Target, an HNH endonuclease from Planctomycetota: MARCERGYLCKVCGKEVEELTESDLYLRYVLGEVDPELLHKLPERHIRCNPVLAQFIVAPGWPSIAIEGAFAKTELDPQFVALEESRVTRGYLRLQELGRLGLPIHDYPLPESRPEGQSSEASPR

Starting binder, a nanobody: QLQLVESGGGLVQAGGSMRLSCAASRNSDIAAMGWHRQAPGKQRELVAKIFRTNINYADSVKGRFTISRDNTKNTVYLQMNSLKVEDTAVYYCAAALAGDHGAYWGQGTQVTVSS

Folding the sequences together gives this model.
């Protein structure tokens, strides 16, 4: 994740994403939303700098994040919001544990998450 | 500068069908897309949204409208069946980009349902 040579800078705030546990890119990867072959090409952000996703984190110690407009939680179906809160929070908590678990990168995603149509030979390294 | 371009609006008789399209003008990390509508003198209201893999509809259109998305073209569609005069409105495409706090909106397309 943090390759650190020219700065692994957040696209939104411009500050370094110093830890895997702060990474929106890796959160989305844990959630099965990122093609592993694209991890080195996609822009990095802090989790807090992707509020469309981060609004769904409901975890101890995570300050709530709100957005406005059409895709705010208050403007979405409550059943969908509950499911999304469960999914994203589980991904967030797994991401917080990954350094301790010592897993190879291709095992980062939640077990129930689906790759976006890719086969096992395209797994990230 | 994401641009959303709606098409497919027009005049249709009650009971008829119409399909709206909305395409993003550039490659984008689009987290969600959807449709809202605004009738004259009324507030803009949700019609349908696709947020990641989940689909939501306003109660007034459930069973009559179907939203779908082609991620390879960054395009969202709204199939509107069994149209009613009450569906007359300007229909706006909306999209949320990862990293942004708000939504992007198209310019809107008029749908007019005549009785």
């Amino acid at each position: 994740m943090a390759r650190c040579e020219r700065g692994y800078l957040c696209k939104v705030c411009g500050k370094e994403v110093e830890e895997l546990t702060e990474s929106d890119l890796y959160l989305r990867y844990v959630l099965g939303e990122v093609d592993p072959e694209l991890l080195h090409k996609l822009p990095e952000r802090h989790i807090r700098c992707n509020p469309v996703l981060a609004q769904f984190i409901v975890a101890p110690g995570w300050p709530s994040i709100a957005i406005e407009g059409a895709f705010a939680k208050t403007e979405l179906d409550p059943q969908f919001v509950a499911l999304e809160e469960s999914r994203v929070t589980r991904g967030y908590l797994r991401l917080q544990e990954l350094g301790r678990l010592g897993l190879p990168i291709h095992d980062y995603p939640l077990p129930e998450s689906r790759p976006e149509g890719q086969s096992s030979e395209a797994s990230p390294r | 500068q994401l641009q959303l371009v709606e098409s497919g609006g027009g005049l249709v008789q009650a009971g008829g069908s119409m399909r709206l399209s909305c395409a993003a003008s550039r490659n984008s990390d689009i987290a969600a897309m959807g449709w809202h509508r605004q009738a004259p003198g009324k507030q803009r209201e949700l019609v349908a949204k696709i947020f990641r893999t989940n689909i939501n509809y306003a109660d007034s259109v459930k069973g009559r409208f179907t939203i779908s998305r082609d991620n390879t073209k960054n395009t969202v569609y709204l199939q509107m069946n069994s149209l009613k005069v009450e569906d007359t409105a300007v229909y706006y495409c909306a999209a949320a980009l990862a990293g942004d706090h708000g939504a992007y909106w198209g310019q809107g397309t008029q749908v007019t349902v005549s009785s």

The target site combines helices and loops. Val52, Phe56, Phe71, Leu76 and Phe80 form a hydrophobic patch, bordered by charged residues including Glu33, Arg45, Glu84 and Arg87. The nanobody meets it with all three binding loops, CDR1 to CDR3, and with framework Trp105. Numbering is sequential along each chain and follows no antibody scheme.

All structures and outcomes here are computed predictions, not measurements. Each variant is made from, and compared with, the best design so far, called the template.

Problem: How does A103F affect the bound state?

Solution: Its predicted stability is about the same, and the template stays. In CDR3, Ala103 rests against target Phe71. Phenylalanine also reaches target Gly69 and Ala70, but the extra contact brings no evident gain.

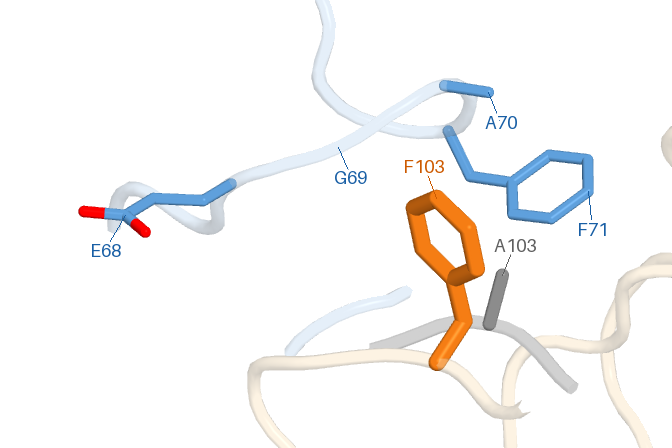
A103F beside target Gly69, Ala70 and Phe71, with the old side chain gray, the new one orange and target residues blue. The close-ups each come from a single predicted structure, whose polar contacts are dashed; only those that persist from model to model count as bonds in the text.

Problem: Suppose we introduce G99S/H101T. What happens to binding?

Solution: Predicted binding decreases. In the template's CDR3, Gly99 grazes target Val12, Cys49, Asn50 and Pro51, while His101 lies against that proline. The variant cannot be placed reliably, and this pair alone does not show which replacement is responsible.

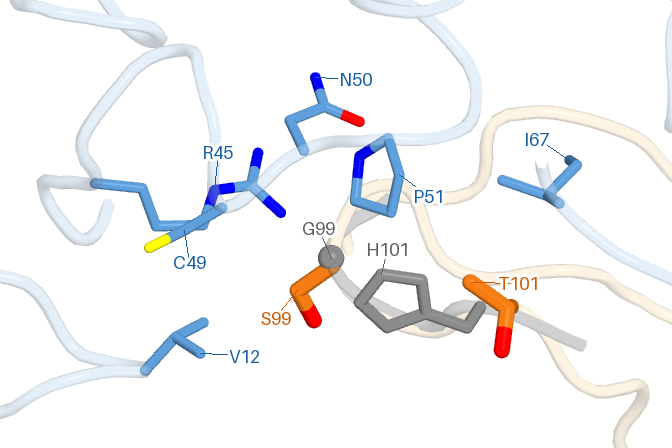
G99S/H101T with target Val12, Cys49, Asn50 and Pro51.

Problem: After K49F/G99M, how well does the nanobody bind?

Solution: Less well than before, by prediction. Lys49 in CDR2 hydrogen-bonds to the backbone of target Ala70 and Glu75, which a phenyl ring cannot do. That loss may explain why no dependable pose emerges, although binder Gly99 changes too.

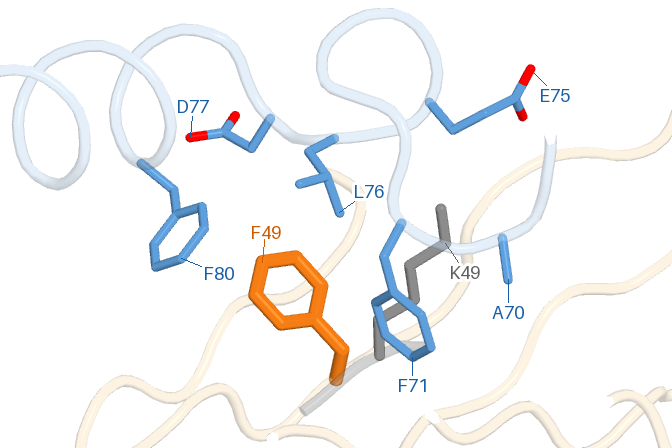
K49F with target Ala70, Phe71 and Glu75.

Problem: How would you characterise the impact of F51W on the bound state?

Solution: The modelled bound state is destabilised. Phe51 in CDR2 nestles among target Val52, Phe56, Phe71, Leu76 and Phe80. With tryptophan the pose becomes uncertain, perhaps because the larger ring does not fit.

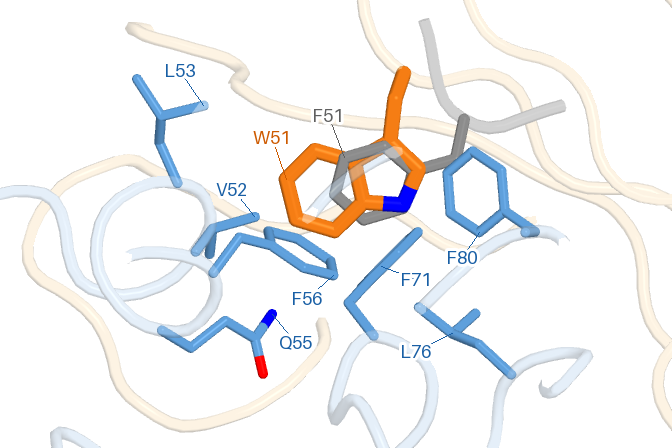
F51W amid target Val52, Phe56, Phe71, Leu76 and Phe80.

Problem: What happens to binding if we introduce N54R?

Solution: Predicted binding increases, and this variant becomes the template. Asn54 in CDR2 touches target Phe80. Arginine keeps that contact and extends to a salt bridge with target Glu84, apparently outweighing the nearby positive charge of target Arg87. Meanwhile, binder Arg52 gives up its own bridge to Glu84 and trades proximity to Arg87 for proximity to target Arg28, and binder Asn56 settles against Phe80.

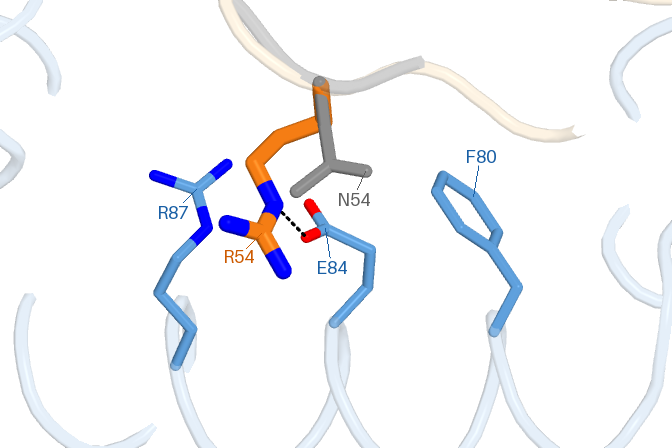
N54R with target Phe80, Glu84 and Arg87, the old binder laid onto the new pose.

Problem: After R54E, how well does the nanobody bind?

Solution: It is expected to bind far less well, and its placement is unresolved. Glutamate would put a negative charge where binder Arg54 pairs with target Glu84, probably turning attraction into repulsion. Target Arg87 does not appear to compensate.

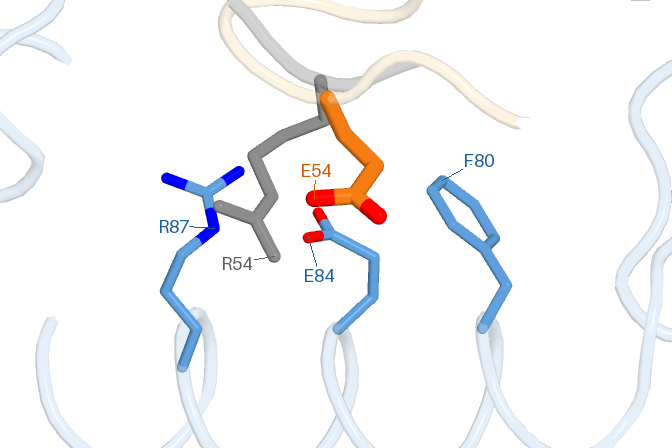
R54E laid onto the earlier design's pose, with target Phe80, Glu84 and Arg87.

Problem: What does G34W do to the bound state?

Solution: The modelled complex is greatly destabilised. Gly34 in CDR1 only brushes target Phe71, and the variant has no convincing pose. Light contact need not mean spare room, and tryptophan probably crowds this spot.

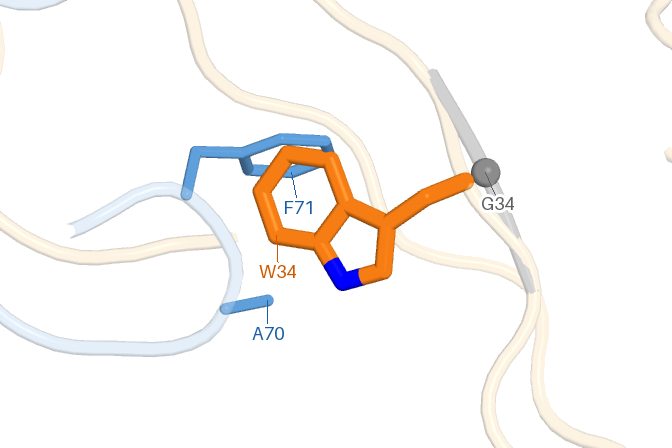
G34W laid onto the earlier design's pose, with target Ala70 and Phe71.

Problem: Suppose we make F51L/G99N. How does binding respond?

Solution: Computed binding falls. Binder Leu51 stays on the hydrophobic patch, exchanging target Val52 for Phe56. Binder Asn99 touches target Val12 but lacks the backbone hydrogen bond that Gly99 now makes with target Cys49. Binder Ala98 also leaves target Arg45. New salt bridges from binder Arg52 to target Glu33 and Glu84 do not rescue the pair.

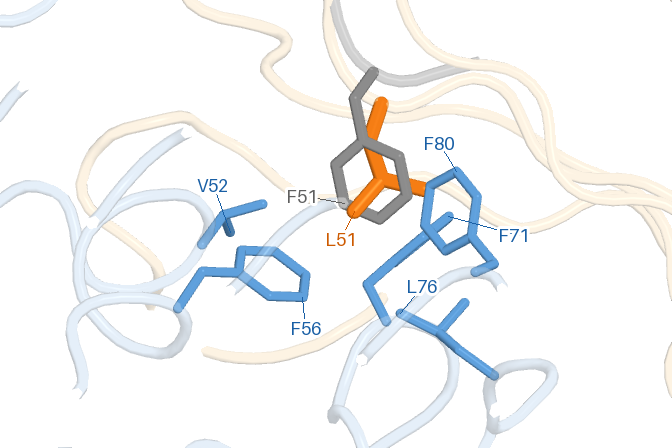
F51L with target Val52, Phe56, Phe71, Leu76 and Phe80.

Problem: With G99D alone, how well does the nanobody bind?

Solution: The prediction is for weaker binding. Like asparagine, aspartate touches target Val12, while the bond to target Cys49 and the contact between binder Ala98 and target Arg45 disappear. Glycine may allow a loop shape that side chains disturb.

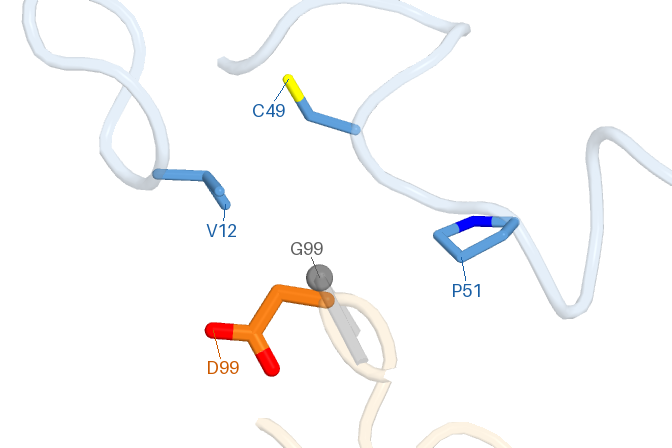
G99D with target Val12, Cys49 and Pro51.

Problem: How does R52D affect the bound state?

Solution: Predicted stability is essentially unaltered, so the template stays. Arg52 in CDR2 touches target Glu33 but lies near the positive target Arg28. Aspartate instead meets a like charge in Glu33, so one repulsion may simply replace another.

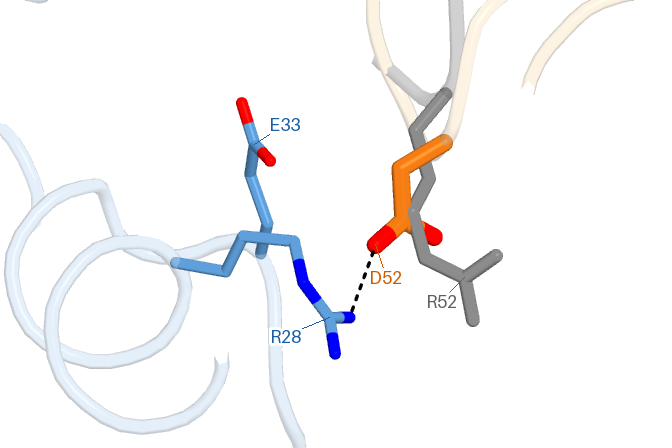
R52D with target Arg28 and Glu33.

Problem: If we introduce A103S, what happens to binding?

Solution: Predicted binding increases, and the replacement joins N54R in the template. Serine preserves alanine's contact with target Phe71 and adds a hydrogen bond to the backbone of target Ala70. Since phenylalanine makes little difference here, that bond seems more useful than bulk.

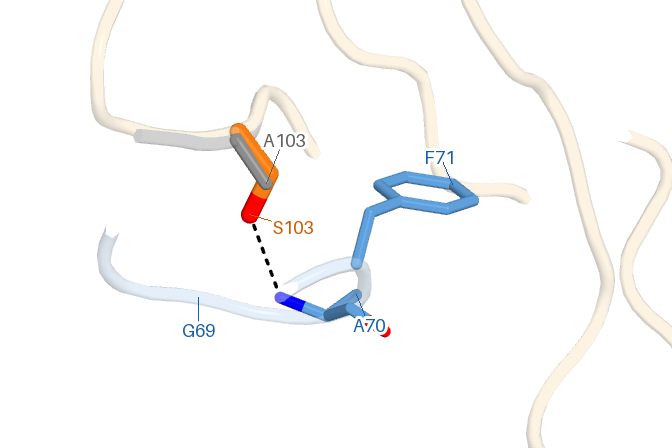
A103S with target Gly69, Ala70 and Phe71.

Problem: After N56V, how well does the nanobody bind?

Solution: It is expected to bind less well. Asn56 in CDR2 lies against target Phe80 and hydrogen-bonds to the backbone of target Asp77. Valine retains only the packing, which suggests that the polar amide matters.

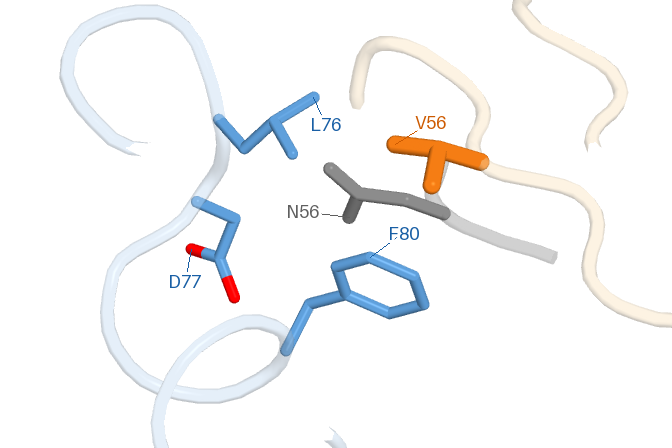
N56V with target Leu76, Asp77 and Phe80.

Problem: What is the impact of A32F on the bound state?

Solution: The computed bound state is strongly destabilised, with no reliable pose. Ala32 in CDR1 already touches target Phe71 with only a methyl side chain, so a whole ring probably collides with it.

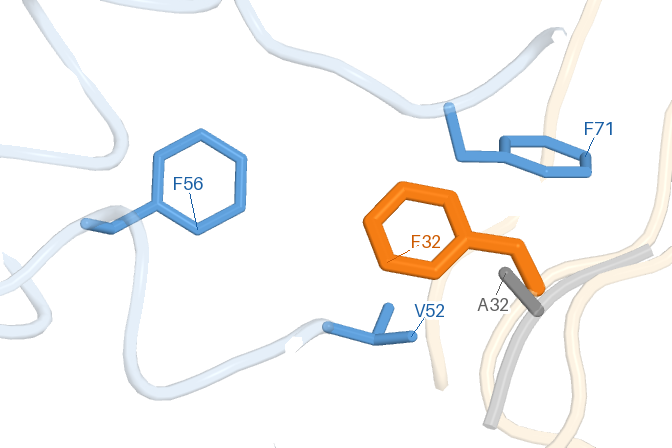
A32F with target Val52, Phe56 and Phe71.

Problem: Suppose we introduce D29E. What happens to binding?

Solution: Predicted binding stays put, as does the template. Both acids at this CDR1 position form a salt bridge with target Arg45, which seems to tolerate the extra length.

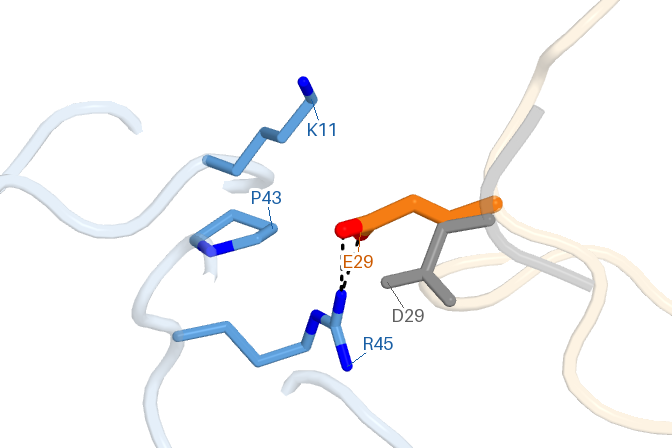
D29E with target Lys11, Pro43 and Arg45.

Problem: How well does the nanobody bind after A94P?

Solution: Less well, according to the prediction. Ala94 in CDR3 contacts target Phe71, and proline keeps this while adding target Ala70. The contacts do not explain the decline, though proline may strain the backbone.

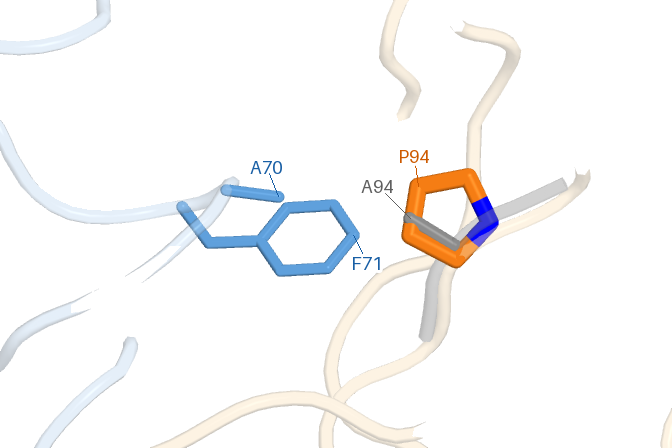
A94P with target Ala70 and Phe71.

Problem: How would you characterise the effect of F51K on the bound state?

Solution: The modelled complex is greatly destabilised and has no trustworthy pose. Lysine would remove the binder's ring from among target Val52, Phe56, Phe71, Leu76 and Phe80, probably burying a charge without a partner.

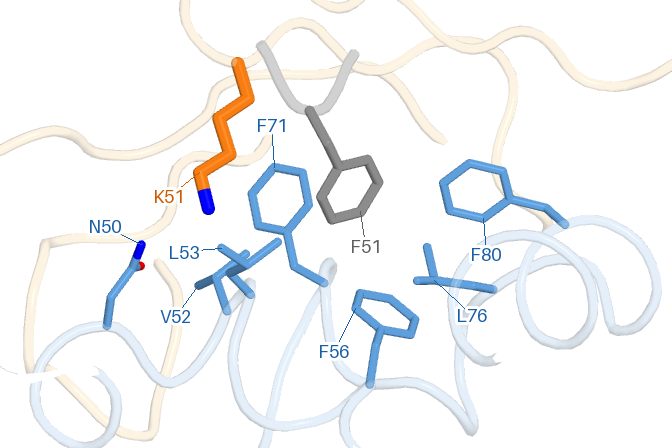
F51K with target Val52, Phe56, Phe71, Leu76 and Phe80.

Problem: What happens to binding if we introduce F51I/R52Y?

Solution: Predicted binding increases greatly, and both replacements enter the template. Binder Ile51 keeps target Phe56, Phe71 and Leu76 while releasing Val52 and Phe80. Binder Arg52 sits near the like charges of target Arg28 and Arg45, whereas Tyr52 lies against Arg28 and hydrogen-bonds to target Asn50. Relief of repulsion plausibly helps, but neither replacement is tested alone, so the credit belongs to the pair.

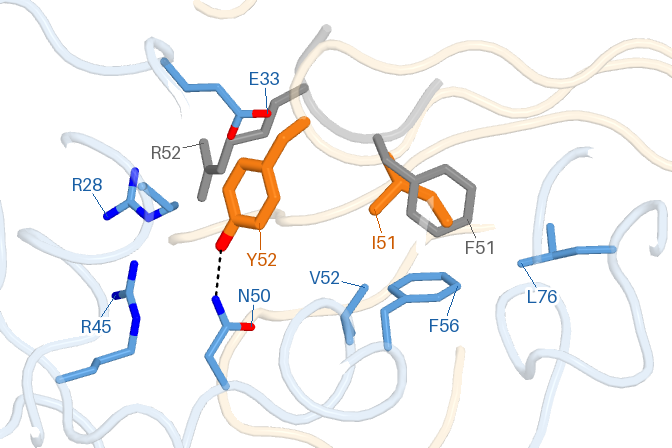
F51I/R52Y with target Arg28, Arg45, Asn50, Phe56 and Leu76.

Problem: After R54W, how well does the nanobody bind?

Solution: It is expected to bind far less well. Tryptophan still touches target Phe80, Glu84 and Arg87, but a hydrogen bond replaces the salt bridge to Glu84. Binder Ile51 also loses target Leu76, and binder Asn56 its bond to target Asp77. Both the missing charge and the disturbed neighbours probably contribute.

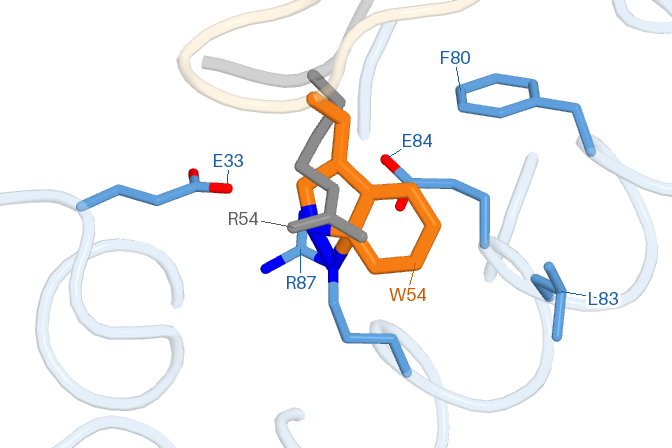
R54W with target Phe80, Glu84 and Arg87.

Problem: What does H101T alone do to the bound state?

Solution: Predicted stability hardly changes, and the template stays. Threonine loses histidine's contact with target Pro51 but keeps target Ile67 and the backbone hydrogen bond with target Glu68. This points to G99S as the likelier cause of the decline with G99S/H101T, although the templates differ.

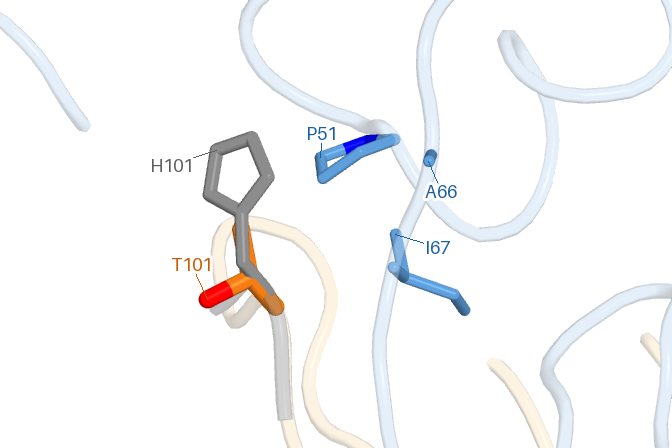
H101T with target Pro51, Ala66 and Ile67.

The best design carries F51I/R52Y/N54R/A103S and is predicted to bind far better than the start: QLQLVESGGGLVQAGGSMRLSCAASRNSDIAAMGWHRQAPGKQRELVAKIIYTRINYADSVKGRFTISRDNTKNTVYLQMNSLKVEDTAVYYCAAALAGDHGSYWGQGTQVTVSS

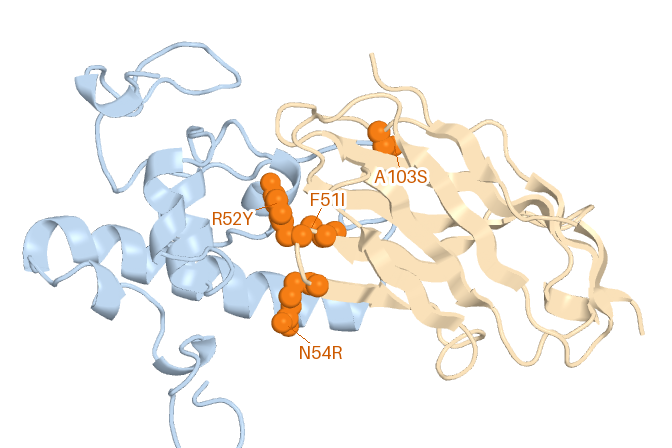
The whole final complex, with the target pale blue, the binder pale orange and side chains that differ from the start as orange spheres.

The predictions favor a binder that surrounds target Phe71 with small residues, including Ala32, Gly34 and Ala94, and places a moderately sized hydrophobic side chain at position 51, best as Ile51 paired with Tyr52. Around this core, they favor a positive Arg54 facing target Glu84, and polar side chains that bond to the target's backbone: Ser103, Asn56 and probably Lys49. Binder position 29 accepts either acid, and position 101 accepts histidine or threonine.

On the binder, they argue against bulky rings at 32 and 34, tryptophan or lysine at 51, glutamate or tryptophan at 54, valine at 56, proline at 94, and giving up the glycine at 99.